User: What surface does this minibinder cover on its target, a bacterial nucleotidyltransferase?

Target: MKLDLTSLEKALKSYENALGFAKERLNNPVSSVESNVVKAGVIQNFEFTYELCWKFMKRWLEFNLMPGLLDGVSRKELFRHALEHKLILDFNTWVKYHELRNTTSHTYNYEIAEEIYEMADEFFLDAKHLYQMIEAKNE

Starting binder: MSSSGRRPSSEEARAFLRRFAAYLRDGRLDEAVEAFLDFNAEYGPFSSPLSVAANPAAAQLWRRYKRTGTLDEELLERFLEELSRD

A model of the two together, with the target as the first chain:
């Protein structure tokens, strides 16, 4: 049975649009208020897309290995399985994405926003790669 | 005498937020995110009442959901009331 990737595909399109908009607006000097607002939009798209990414990793692994295999496992353990089955390319990078996502649950400050914005292109490429790997393995 | 395109009415924004909340209550995050993305596709990027870029109250509601896994119903009702005052 094939996984329905529609939500992840829509999230990737939305993320790409948000990032492109931000890059265009911030290509010239803007007020700090406008900069923070534009970056907040990118960060929200990162949060939604990240949530879908790890959920689709889990769904694919459980469908292809066994139901319940990943019940109660840590996000790090999930990423180890995803790496072993070639859904992702680098374990430490996905751990970094997870830690940044967790930080946004407790604080929403300028430093965290800048860190997420600086890695936003890298995350897009990794999330797109994950989508392509799942899609290719869906047959 | 129109503004810069199709802005959602307060009724449309509230209807979306109620639908989003209903999906979250049922543990259907995928469908909640899809509804949010569809709203932004129809009305423009950052147009959703849940866009933290446009709505500070949305940041609080979303952050509490991320931390607890549950929807803060009192905060949701206050946000819905704020949207109705347009």

Expert: It covers a largely helical face, with target F48 and L52 in the middle, a hydrophobic patch around F21 and V37, and charged residues such as K10, E47 and R59 nearby. The binder uses mainly its second and third helices and the loop between them. All structures and binding effects here are computed estimates, untested by experiment.

User: What does L29I/F36I/L50F do to the binder?

Expert: It is predicted to bind more weakly. Originally, L29 rests against target E51, F36 meets target Q44 and F48, and the L50 backbone hydrogen-bonds to target Q44. The variant has no reliable pose, so no single substitution can be blamed.

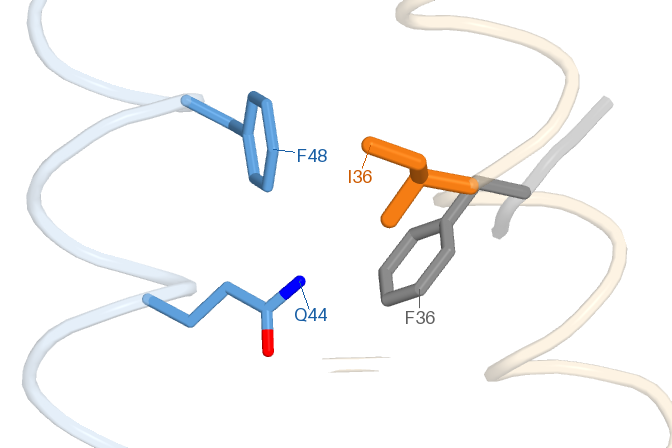
F36I near target Q44 and F48, with the old side chain gray, the new one orange and target residues blue. Here and below, any dashes link polar atoms that lie close in one sampled model; a bond that most other predictions lack is treated as absent in the text.

User: And F46Y, in the loop?

Expert: Predicted binding is essentially unchanged. F46 lies against target A18, F21 and G41. Tyrosine keeps a ring there and hydrogen-bonds to the backbone of target A18 and V38, perhaps just repaying the cost of burying its hydroxyl. The starting design remains the running best.

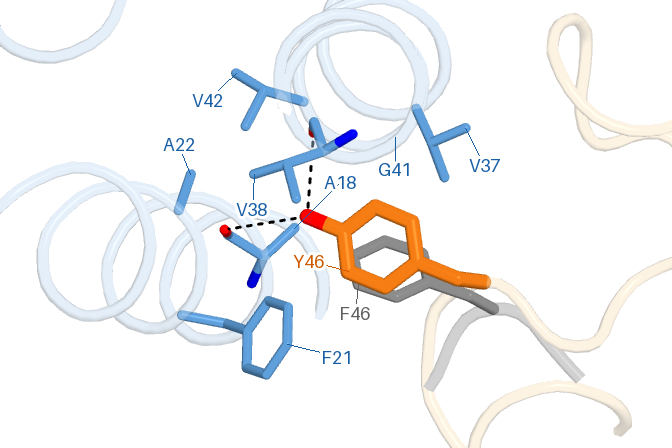
F46Y among target A18, F21, V38 and G41.

User: What about E34Y in the second helix?

Expert: That gives a predicted loss. E34 forms a salt bridge with target K10, which neutral tyrosine cannot do. This may be the cause, though the variant's placement is uncertain.

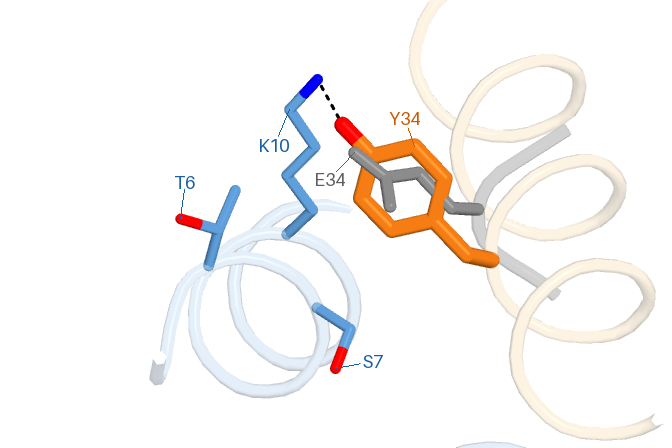
E34Y beside target T6, S7 and K10.

User: How does E34Q/F46Y/V52A fare?

Expert: It is expected to bind more weakly, and its pose is unresolved. Glutamine removes the charge facing target K10, while alanine shortens a side chain that only grazes target A40 and Q44. F46Y alone is neutral, which casts suspicion on the other two.

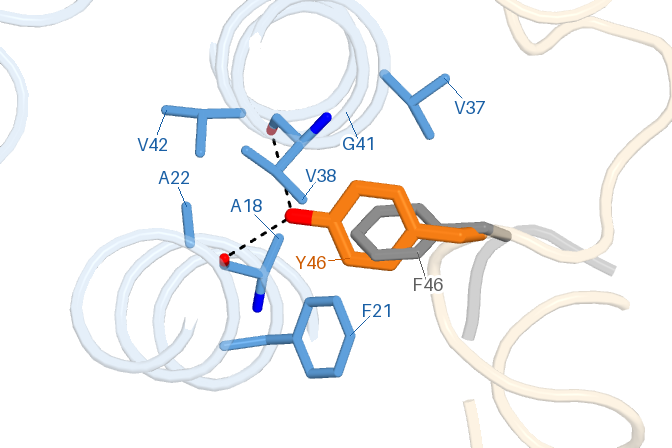
F46Y with target A18, F21, V38 and G41.

User: And F46L/K66R?

Expert: The result is a predicted loss, with no dependable pose. Leucine removes the loop's aromatic ring. Arginine stays positive but may fit poorly where K66, in the third helix, pairs with target E47 and hydrogen-bonds to target T104.

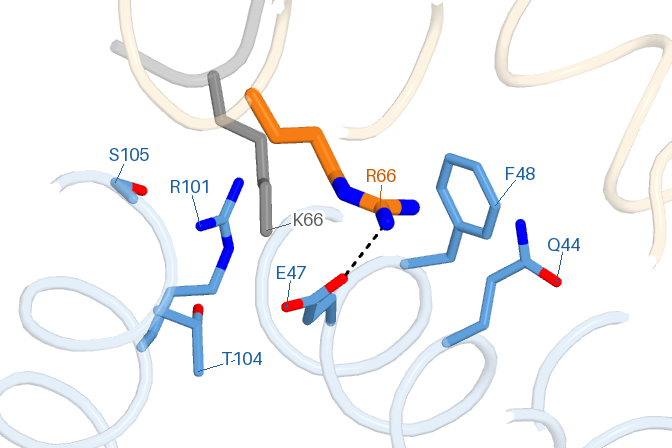
K66R near target E47, R101, T104 and S105.

User: What does L50Q do?

Expert: Binding is predicted to weaken, and the complex cannot be modeled with confidence. L50 bonds to target Q44 through its backbone, which glutamine shares, so the contacts leave this unexplained.

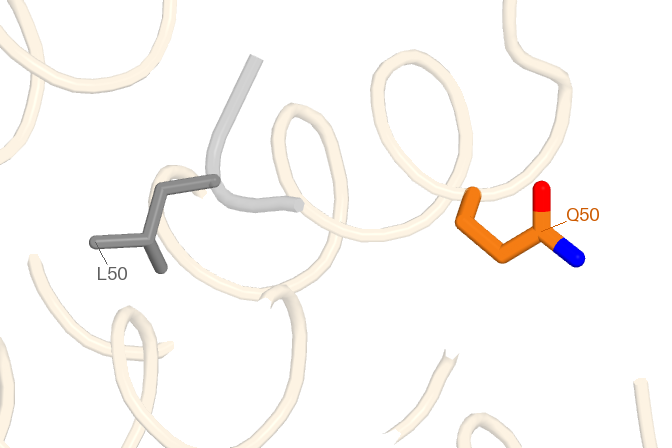
L50Q laid onto the earlier design's pose, with no target residue close enough to draw.

User: What about D30E in the second helix?

Expert: It is predicted to bind much more tightly and becomes the running best. Both acids touch target L52 and form a salt bridge with target R59. Glutamate's extra methylene may let the binder settle differently: V33 now reaches target L52, A59 target Q44, and W62 target E51, while L29, L50 and A53 lose contacts.

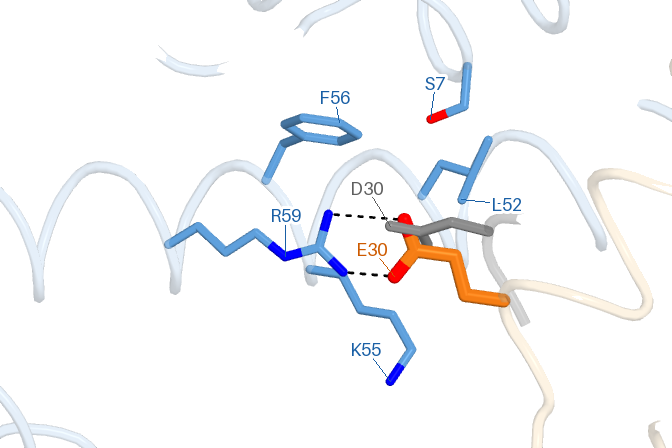
D30E beside target L52, K55, F56 and R59.

User: On that background, how does L37I/N55M/R63L do?

Expert: It brings a large predicted loss and no trustworthy pose. In the running best, L37 sits against target K10 and A11, N55 makes a backbone hydrogen bond with target Q44, and R63 pairs with target E47. Leucine cannot keep that salt bridge, but all three substitutions could contribute.

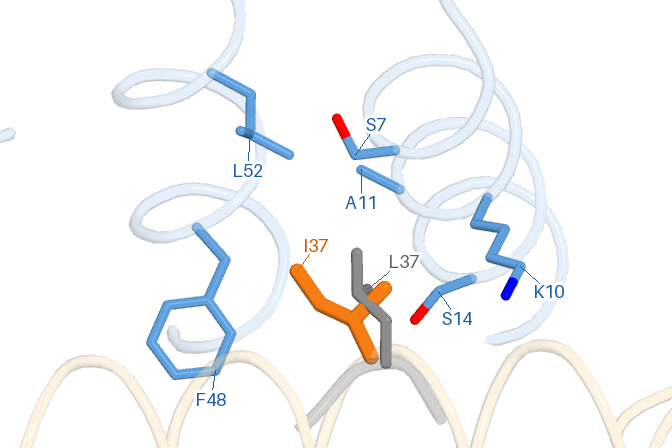
L37I near target K10, A11, S14 and F48.

User: And F36W/N55S?

Expert: This variant is predicted to bind far more weakly. It enlarges the ring facing target Q44 and F48 and shortens residue 55, near target Q44. With the pose uncertain, their effects cannot be separated.

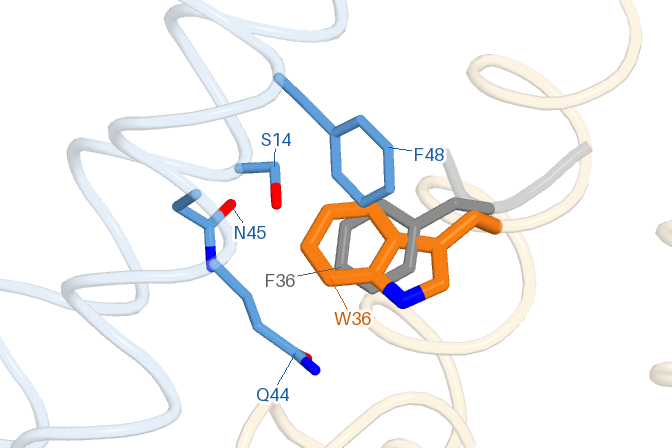
F36W near target Q44, N45 and F48.

User: What about F36L alone?

Expert: A large predicted loss follows, without a settled pose. Leucine is hydrophobic but smaller and not flat, so it probably covers target Q44 and F48 less well than an aromatic ring.

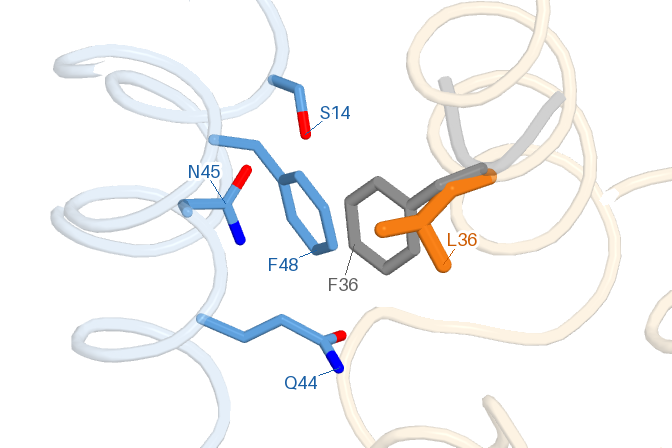
F36L near target Q44, N45 and F48.

User: How does E34A/A58Y turn out?

Expert: Predicted binding is much weaker, and the placement is unclear. Alanine trims E34, which in the running best touches target S7. Tyrosine adds bulk where A58 just brushes target Q44, and may crowd it.

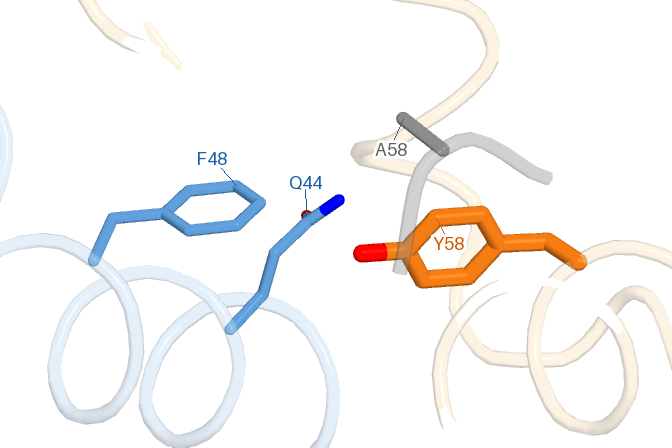
A58Y laid onto the earlier design's pose, near target Q44 and F48.

User: And E30D/F46G/K66I?

Expert: The prediction is about level, so the running best stays. D30 keeps the salt bridge to target R59 but loses target L52, and G46 gives up target F21. I66 lies against target E51 and R101, sacrificing lysine's salt bridge to the first but removing a like charge beside the second. Gains and losses may be cancelling.

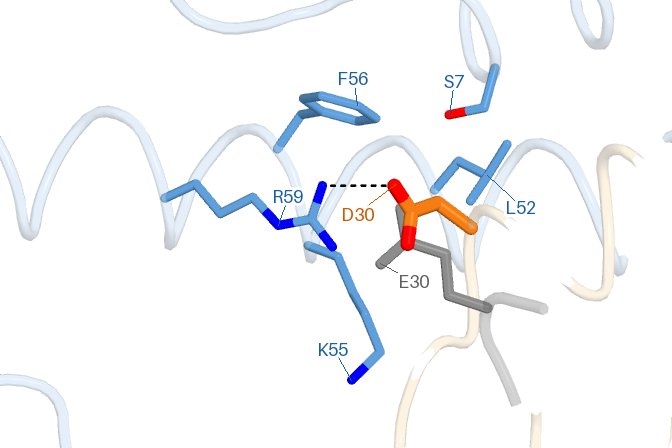
E30D beside target L52, K55, F56 and R59.

User: What does M1L/V33I/F36W do?

Expert: It produces a large predicted gain and becomes the running best. I33 adds target E51 to valine's contacts with target F48 and L52. W36 keeps target Q44 and F48 and also reaches N45. Residue 1 has no stable contact either way. Fuller packing around target F48 is a plausible reason, though no substitution is isolated.

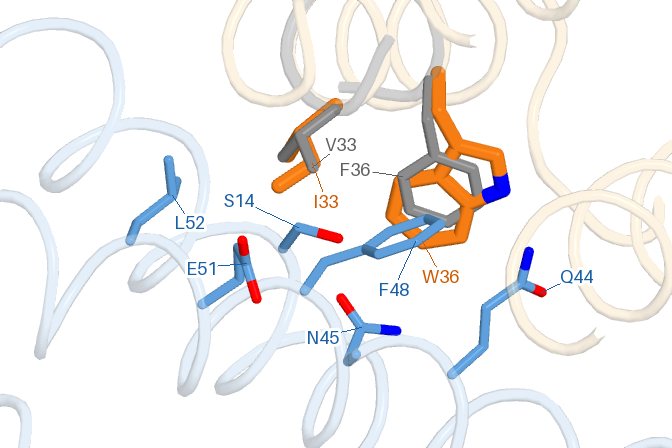
F36W and V33I around target Q44, N45, F48, E51 and L52.

User: What about N55S on this design?

Expert: It is predicted to bind much more weakly. The backbone hydrogen bond with target Q44 disappears, and serine finds no lasting contact. A59 also leaves target Q44 and I33 leaves target E51, suggesting that asparagine helps position the binder. N55S may therefore account for the earlier F36W/N55S result.

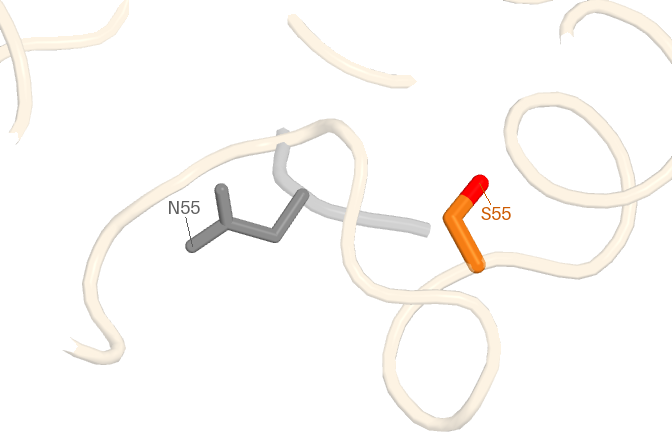
N55S, with the old binder laid onto the new pose and no target residue close enough to draw.

User: And V52I/N55S?

Expert: This is a predicted loss against the running best, though a milder one. Here S55 does hydrogen-bond to target Q44, which may soften the effect. I52 loses valine's faint contact with target V37, and F46 slips off that residue too.

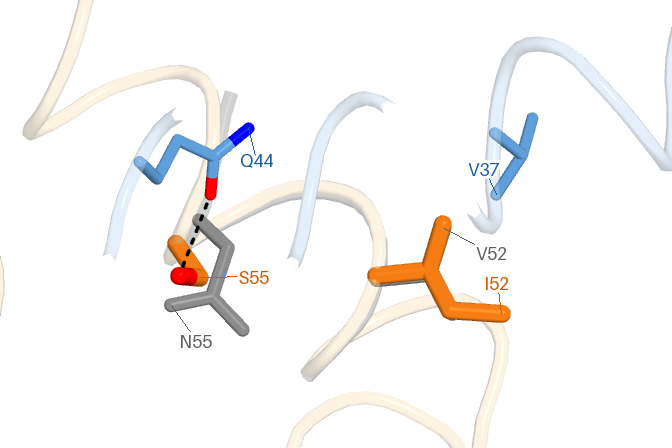
N55S and V52I near target V37 and Q44.

User: How does I33V/L37A/F46G fare?

Expert: Weaker binding is predicted. V33 loses target E51, A37 loses target A11, and G46 abandons target F21, V37 and V38. The N55 bond to target Q44 also goes. Shrinking three hydrophobic side chains probably leaves too little packing.

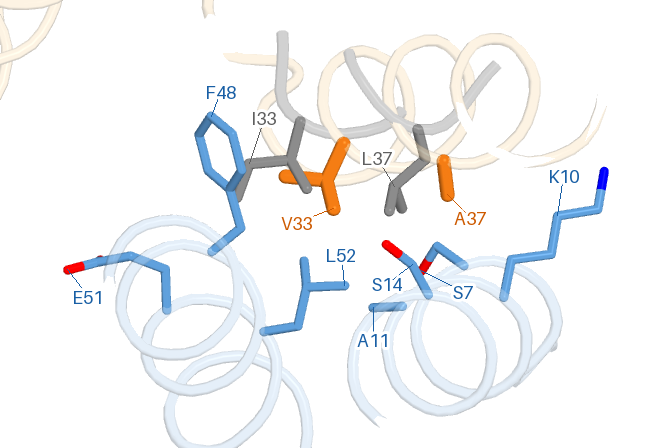
I33V and L37A near target K10, A11, F48, E51 and L52.

User: What about P56N/K66L, both in the third helix?

Expert: It is predicted to bind more tightly and becomes the running best. Proline has no steady target contact, whereas N56 hydrogen-bonds to target Q44, even as N55 and W36 lose their contacts with it. L66 gives up the salt bridge to target E51 but rests against target R101 without lysine's repulsion. Either substitution could supply the gain.

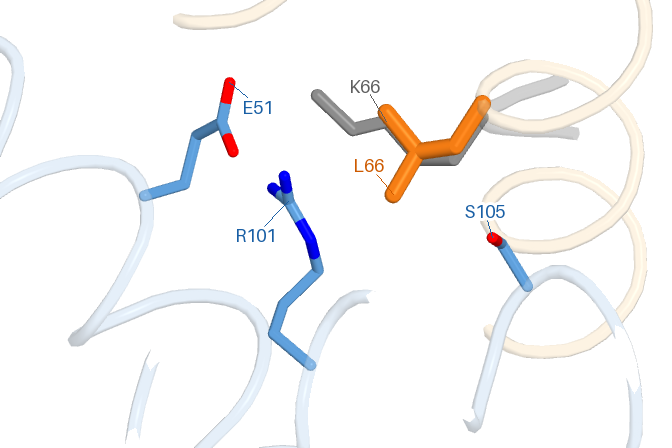
K66L near target E51, R101 and S105.

User: Which design is best overall?

Expert: The one carrying M1L/D30E/V33I/F36W/P56N/K66L. It is predicted to bind far more tightly than the start, with a confidently modeled interface.

Final binder: LSSSGRRPSSEEARAFLRRFAAYLRDGRLEEAIEAWLDFNAEYGPFSSPLSVAANNAAAQLWRRYLRTGTLDEELLERFLEELSRD

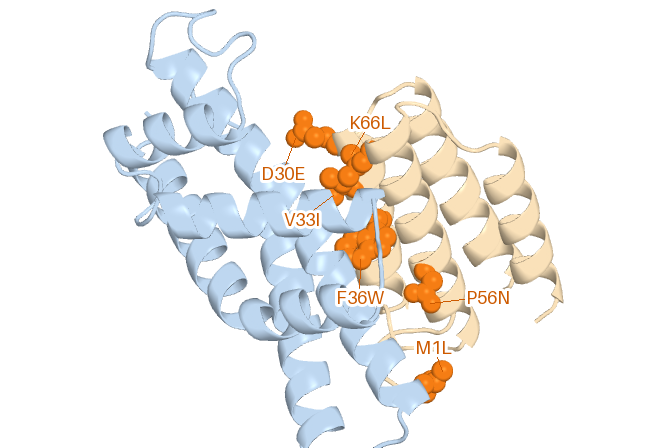
The final complex, with the target pale blue, the binder pale orange and side chains that differ from the start as orange spheres.

User: So what does this target want from a binder?

Expert: The predictions favor substantial hydrophobic side chains around target F48 and L52: binder I33 and an aromatic residue at 36, supported by F20 and W62. Binder L37 covers target K10 and A11, and either phenylalanine or tyrosine at 46 suits the patch around target F21.

Around that core, the best design pairs binder E30 with target R59, D38 with target K10, and R63 with target E47. Glutamate is preferred to aspartate at 30 when compared alone. Binder N55 is worth keeping, while N56 facing target Q44 and L66 beside target R101 are supported only as a pair.

The predictions argue against leucine at 36, serine at 55, glutamine at 50, tyrosine at 34, and shrinking several hydrophobic contacts at once.